The binder covered a patch of loops and strands on a cupin domain-containing protein from a Deltaproteobacteria bacterium. The patch combined a histidine-rich loop, hydrophobic side chains, several arginines and an acidic helix. All structures and outcomes described here were computed, and none has been tested experimentally.

Target sequence: MELFQDLRSADFENIAPGVRRFVFTLERVMLAYFQLEPGARIAMHSHPHEQVGILIEGRTLWRMGGQERLLEAPALYRVPSGEPHEVEVVGDHRVLVMDAFSPIREDFLSSETPPYMK

The starting design, a 66-residue minibinder: MELELIERVPAEDAERYFDEVGMPYIPELREGEPPYIYFEKRYYSVILRGDYVDVYLIVDGSVVMM

Backbone model:
């Protein structure tokens, strides 16, 4: 298991047009770093994992909890278990976020054994 | 994306149905752009169709979540 990772050399996965992800995880806590290009949108969705995150760069429009909120970096956000949310990149600036999940997002892992399991 | 219909419920009963099966609450359903749900290691899509809500299991295809 790699204990340290330089994000500049990290192998980001393209998961949709304009959406790239890098996962850095232990058994019970996961970080997911997302790069979103202008025009990217993550449709309304929910998951049981609790989520906190930080908008590091750019601007996003959130729809969550019956609210619509424009966030500008730096900003924090949190998603309770099962809370539906939708996120859209606003403007011409790319977005960088880092999300923390617990339990880990097993749906972000390939069918391979996770690196923290032996 | 391939979908399998697993349940059709009256729209007035949808919230009760989701509570009974333990799925997360869906705040506002929109036509043409159904919410996606990751639940018990599966992906679902929920679609409002007039007086009914259809619940689909996503059996193949990409779902992007954050």
């Amino acid at each position: 298991m790699e204990l340290f990772q330089d994000l500049r050399s990290a192998d980001f996965e393209n998961i949709a047009p304009g959406v790239r992800r890098f996962v850095f995880t232990l058994e019970r806590v996961m970080l997911a770093y997302f790069q979103l290009e202008p025009g990217a949108r993550i449709a309304m969705h929910s998951h049981p994992h609790e989520q906190v995150g930080i908008l590091i760069e750019g601007r996003t429009l959130w729809r969550m909890g019956g609210q619509e909120r424009l966030l500008e970096a730096p900003a924090l956000y949190r998603v309770p278990s099962g809370e539906p949310h939708e996120v859209e990149v606003v403007g011409d600036h790319r977005v960088l976020v880092m999300d923390a999940f617990s339990p880990i997002r097993e749906d972000f892992l390939s069918s391979e054994t996770p690196p923290y399991m032996k | 994306m391939e979908l399998e219909l697993i349940e059709r419920v009256p729209a007035e009963d949808a919230e009760r149905y989701f509570d009974e099966v333990g799925m997360p609450y869906i705040p506002e359903l929109r036509e043409g752009e159904p919410p996606y749900i990751y639940f018990e290691k599966r992906y679902y899509s929920v679609i409002l169709r007039g007086d009914y809500v259809d619940v689909y299991l996503i059996v193949d295809g990409s779902v992007v979540m954050m």

The binder's second strand formed backbone hydrogen bonds with target M44 and S46, while its last residue, M66, lay against target F34, L36 and I42. Each trial mutated the best design so far, called the parent, and was compared with it. Mutations always refer to the binder.

The first trial was Y36S, in the second strand, where the tyrosine rested on target A43 and its backbone bonded to target M44 and S46. Predicted affinity was essentially unchanged, so the parent stayed. Serine kept the backbone bonds, and binder E33 now touched target A43, suggesting that the ring was dispensable.

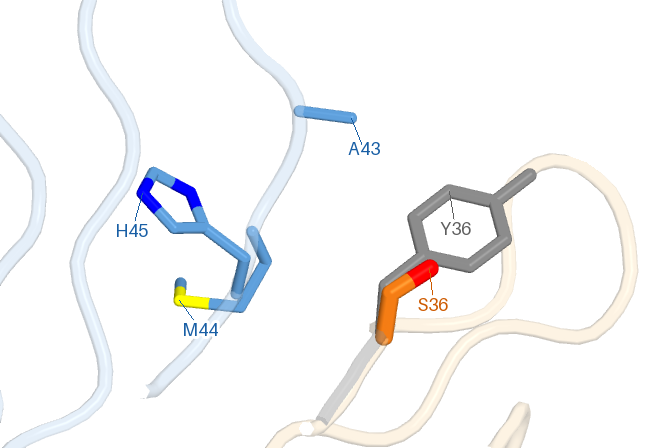
Y36S near target A43, M44 and H45, with the old side chain gray, the new one orange and target residues blue. Each close-up shows one of several predicted models, with close polar atoms joined by dashes; the description keeps to bonds found in a majority of the models.

Further along that strand, Y38T replaced a tyrosine that bonded to the backbone of target S46 and lay against target H47, H49 and D107. The modelled interface deteriorated. Threonine could not be placed reliably, and was probably too short to cover the same surface.

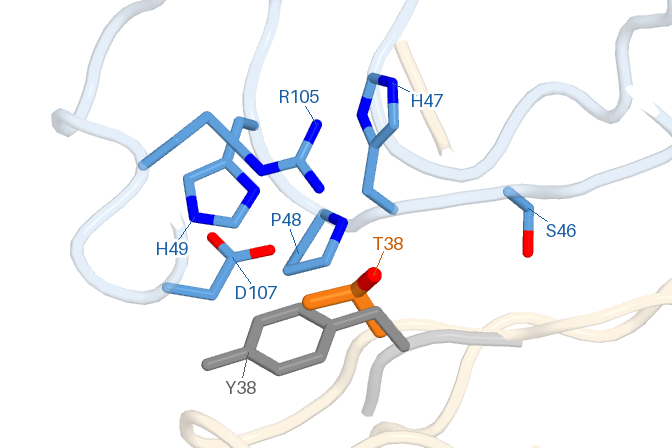
Y38T with target S46, H47, H49 and D107.

E33M+Y36R changed both a loop glutamate, salt-bridged to target R41, and the tyrosine on target A43. The pair was predicted to bind worse. Neither new residue had a dependable position. Trading an acid for a base near a target arginine may have been unfavorable, but the mutations' effects could not be separated.

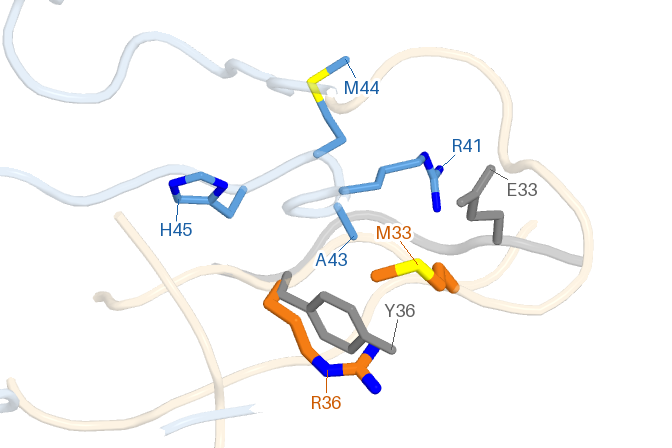
E33M+Y36R with target R41, A43, M44 and H45.

P35E altered a second-strand proline that leaned on target M44. Predicted affinity increased, and this design became the parent. Glutamate kept the contact, and binder Y25 gained one with target G82. Negative charge may have suited the nearby target arginines, although no new salt bridge appeared. Replacing proline also restored a backbone NH, which generally favors a strand.

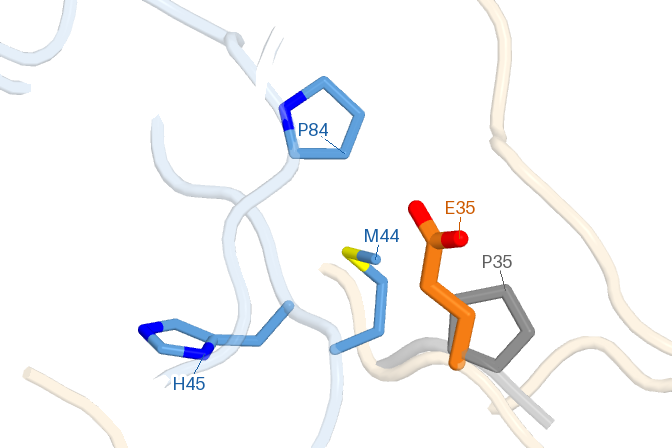
P35E beside target M44, H45 and P84.

E35K then reversed the charge of that glutamate on target M44. The mutation was predicted to destabilize the complex greatly. Lysine still touched the methionine, and binder I26 met target P84, but binder R30 lost its salt bridge to target E86 and binder Y25 left target G82. Since the local packing survived, charge was the likelier cause.

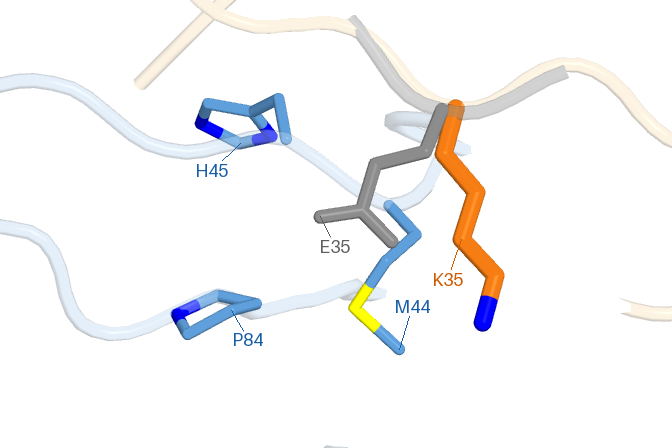
E35K beside target M44, H45 and P84.

With E35R, arginine replaced the same glutamate against target M44. This design was predicted to bind worse. The surrounding contacts shifted as they had with lysine, and the arginine came close to target R41, consistent with repulsion between positive charges.

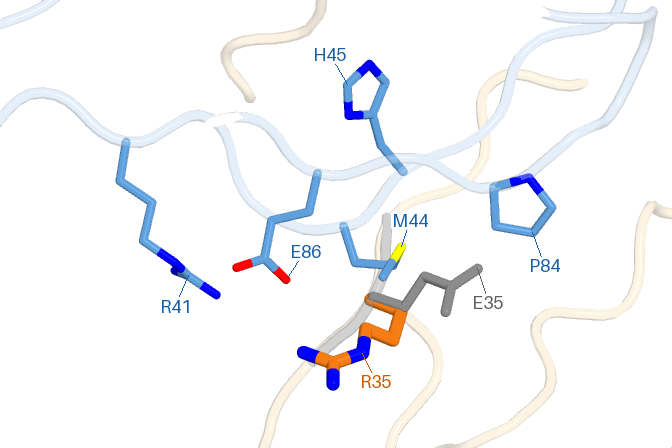
E35R with target R41, M44, H45, P84 and E86.

Near the binder's C-terminus, M65W exchanged a methionine that lay on target H45. Predicted affinity decreased sharply. The model gave tryptophan no trustworthy placement, so the cause was uncertain, though a rigid double ring may not have fitted where a flexible chain had.

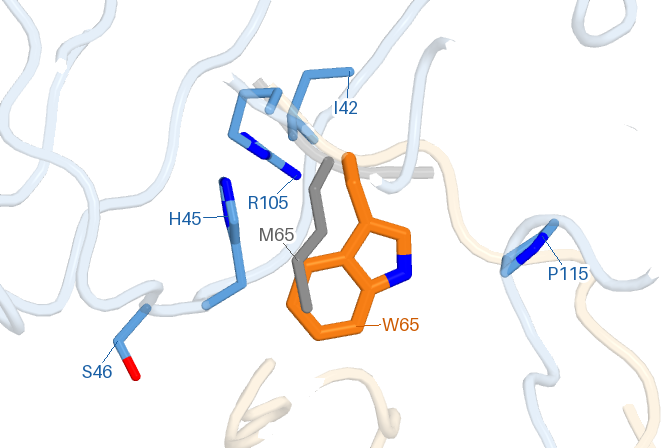
M65W with target I42, H45, S46 and R105.

K41E changed a loop lysine that only grazed target E106. The modelled interface deteriorated. The new glutamate sat near that acidic target residue, presumably turning a weak attraction into repulsion.

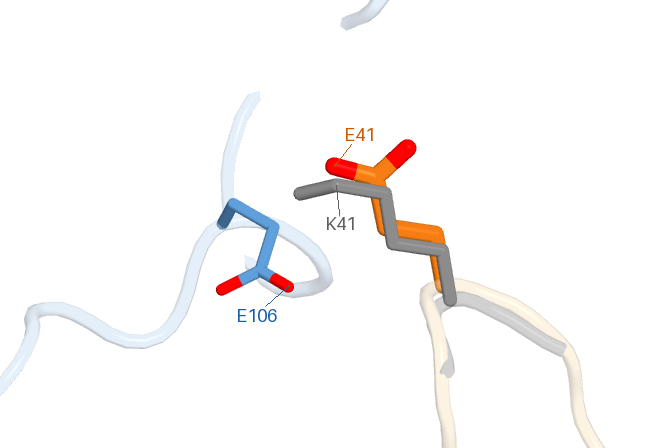
K41E near target E106.

E28G+E35R replaced two glutamates. Binder E28 hydrogen-bonded to the backbone of target G66 and lay near target E83, while binder E35 rested on target M44. Together the mutations were predicted to destabilize the complex. Glycine made no lasting contact, and arginine touched target M44 and P84. E35R had been unfavorable alone, so the glycine's contribution remained unclear.

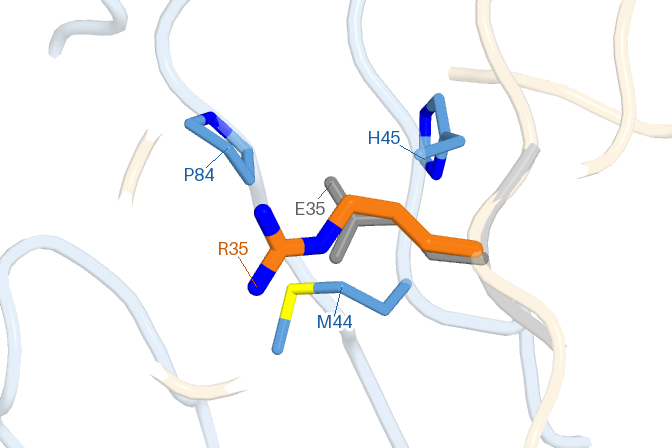
E35R from E28G+E35R, with target M44, H45 and P84.

Y25W enlarged a loop tyrosine that hydrogen-bonded to target S46 and touched target G82. Predicted binding stayed about level, and the parent was retained. Tryptophan kept those contacts, reached target H47 and P48, and bonded to the backbone of target G82. Meanwhile, binder E33 lost its salt bridge to target R41, which may have offset the gains.

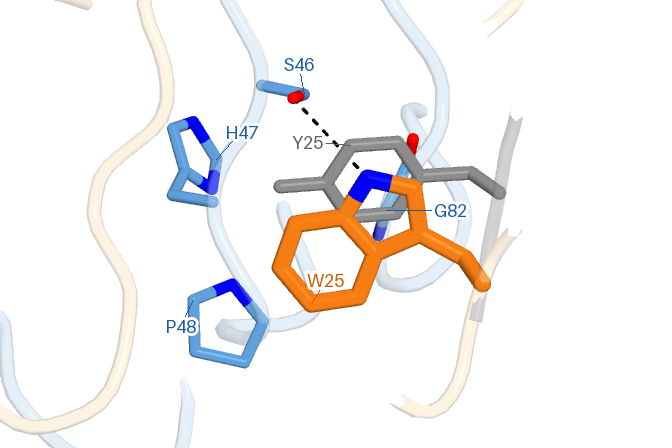
Y25W with target S46, H47, P48 and G82.

Y36M returned to the strand tyrosine lying on target A43. The design was predicted to bind worse. Methionine preserved the backbone bonds but touched target H45 instead. Serine had also given up the alanine contact without penalty, so that loss did not explain the result.

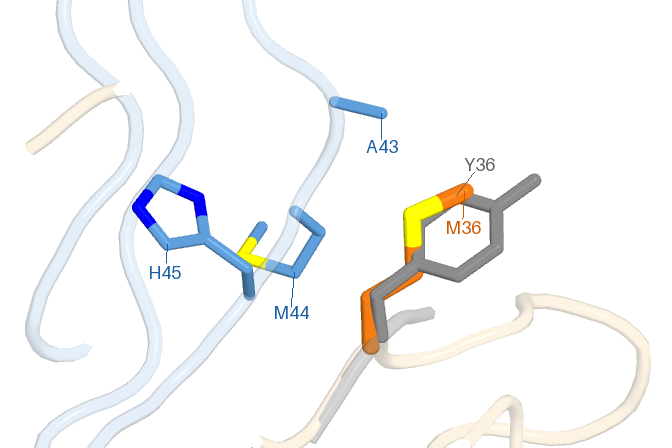
Y36M beside target A43, M44 and H45.

I26N made a loop residue polar where isoleucine had only brushed target P84. The modelled interface improved, and the mutation joined P35E in the parent. Asparagine settled against the proline, while binder Y25 lost its contact with target G82. A polar side chain may have suited this loop better, although no new hydrogen bond to the target accounted for the gain.

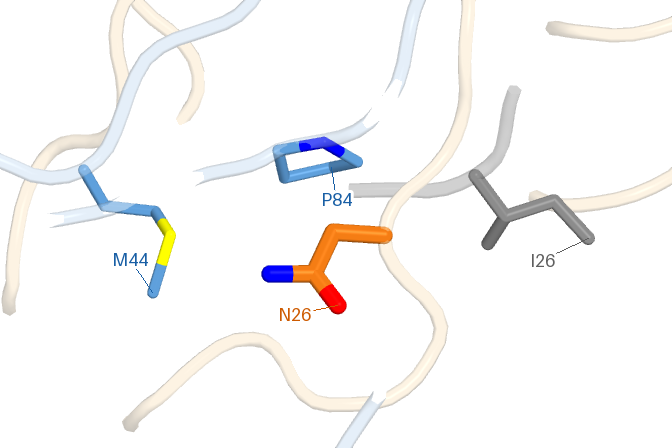
I26N with target M44 and P84.

I58V+S62K changed a residue in the fourth strand and another in the following loop, neither in regular contact with the target. Predicted affinity increased, and both mutations were carried forward. Valine still made no steady contact, lysine lay near the like-charged target R21, and binder V64 gained contact with target A16. These contacts did little to explain the improvement, and neither mutation could be credited alone.

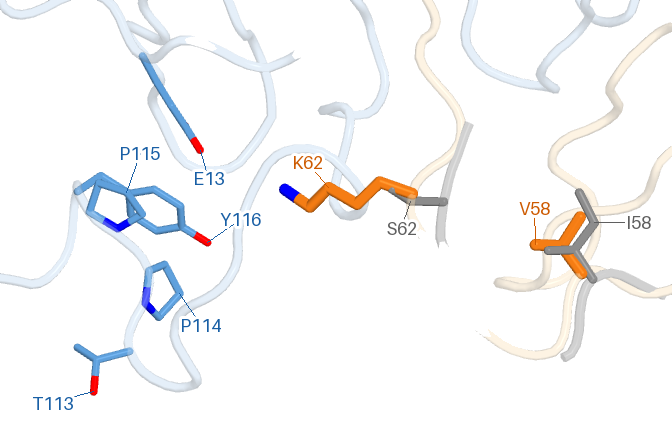
I58V+S62K with target E13, T113, P114, P115 and Y116.

M66Y replaced the terminal methionine, whose side chain lay against target F34 and I42 and whose backbone bonded to target H45, H47 and H85. Predicted affinity decreased. Tyrosine kept all of these, reached target W62, V87 and V97, and hydrogen-bonded to target Y77. The added contacts did not explain the decline, though the ring may have crowded the pocket.

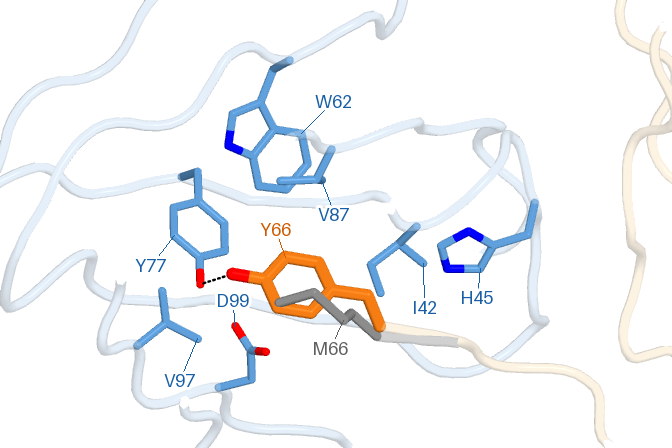
M66Y among target I42, H45, W62, Y77, V87 and V97.

E33D shortened the acid paired with target R41. The modelled interface was much the same, and the parent stood. Aspartate kept the salt bridge, though it lay near the acidic target E86, so either chain length seemed adequate.

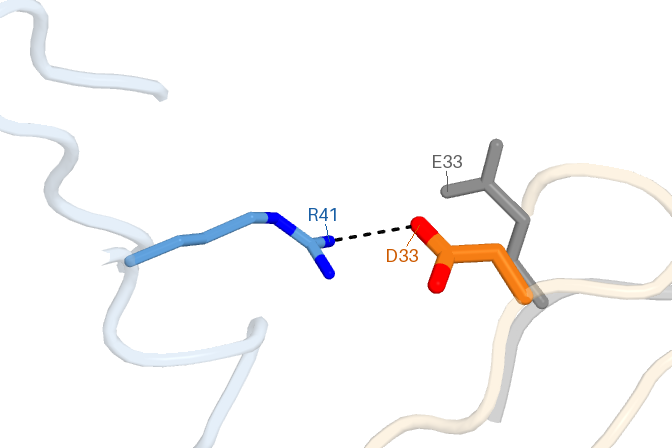
E33D beside target R41.

E28N neutralized a loop glutamate that by now made only glancing contact with target G66. There was no appreciable change in predicted affinity, and the mutation was not kept. Asparagine touched the glycine just as lightly, suggesting that this position contributed little.

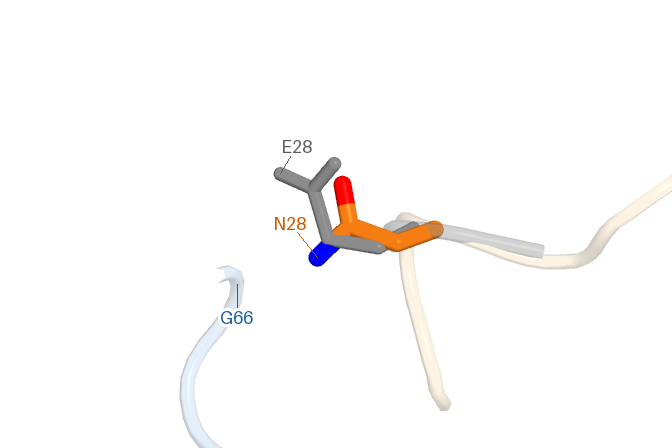
E28N near target G66.

E33D+M65Q altered the acid bridging to target R41 and the methionine on target H45. The pair was predicted to bind about as well as the parent, which remained in place. Aspartate kept its bridge, while glutamine stayed on target H45 and hydrogen-bonded to target R105 and the backbone of target S46. Binder M66 exchanged its bond to target H47 for one to target Q51. Since E33D alone had been neutral, position 65 appeared to tolerate a flexible polar chain.

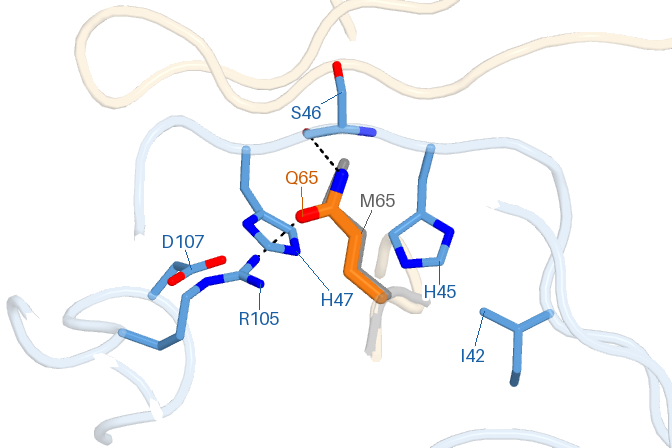
M65Q from E33D+M65Q, with target H45, S46, H47 and R105.

E35K was applied to the current parent, again replacing the glutamate on target M44. The modelled interface deteriorated severely. Lysine kept that contact, and this time the salt bridge from binder R30 to target E86 survived. Its earlier loss was therefore unlikely to be the whole explanation, leaving positive charge at position 35 as the probable cause.

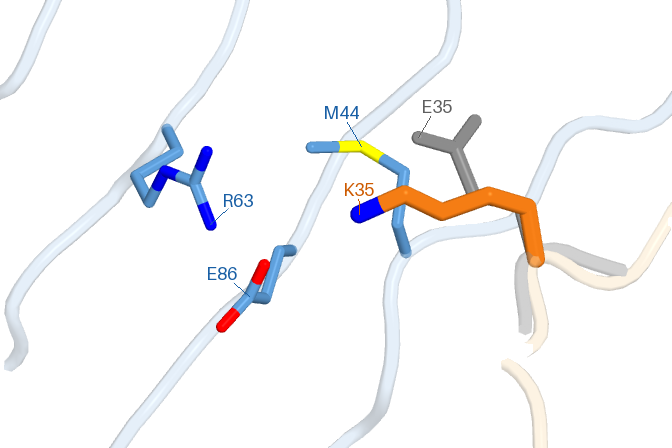
E35K with target M44, R63 and E86.

V64L lengthened a valine in the binder's tail that touched target A16. Predicted affinity held steady, so the parent was kept. Leucine additionally reached target I15, V19 and I42, suggesting room for a larger side chain but no clear benefit from filling it.

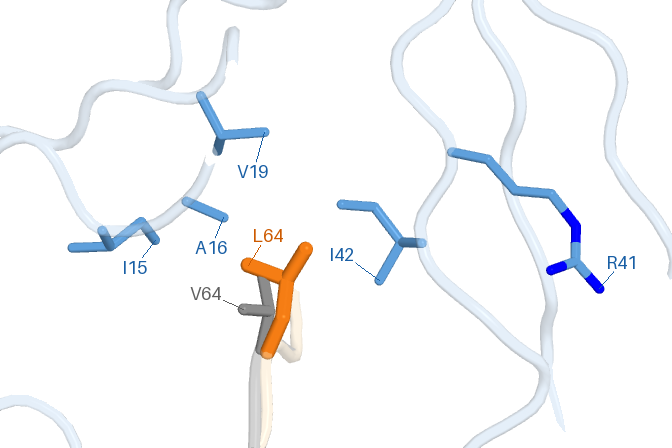
V64L with target I15, A16, V19 and I42.

The best design carried I26N+P35E+I58V+S62K. It had a confidently modelled interface and was predicted to bind far better than the starting design.

Final sequence: MELELIERVPAEDAERYFDEVGMPYNPELREGEPEYIYFEKRYYSVILRGDYVDVYLVVDGKVVMM

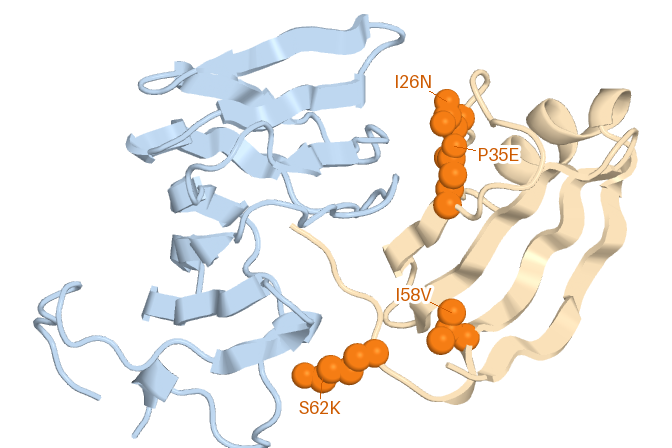
The final complex, with the target pale blue, the binder pale orange and side chains differing from the start as orange spheres.

Against this target, the predictions favored a binder strand paired with target M44 and S46 through the backbone of positions 36 and 38. Position 38 did better with tyrosine than threonine, covering target H47 and H49 and reaching the acidic helix, where binder Y43 also bonded to target D107. Position 36 accepted tyrosine or serine, but fared worse with methionine. The binder's tail was best served by flexible side chains: methionine at 66 against target F34 and I42, and methionine or glutamine at 65 on target H45. Valine or leucine sufficed at 64.

The modelled interface also favored glutamate at binder position 35, accepted either acid at 33 opposite target R41, and preferred asparagine to isoleucine at 26 against target P84. Valine at 58 and lysine at 62 were supported only as a pair. The predictions argued against a positive charge at 35, an acid at 41 facing target E106, tryptophan at 65 and tyrosine at 66. Larger side chains that simply added contacts brought no predicted gain.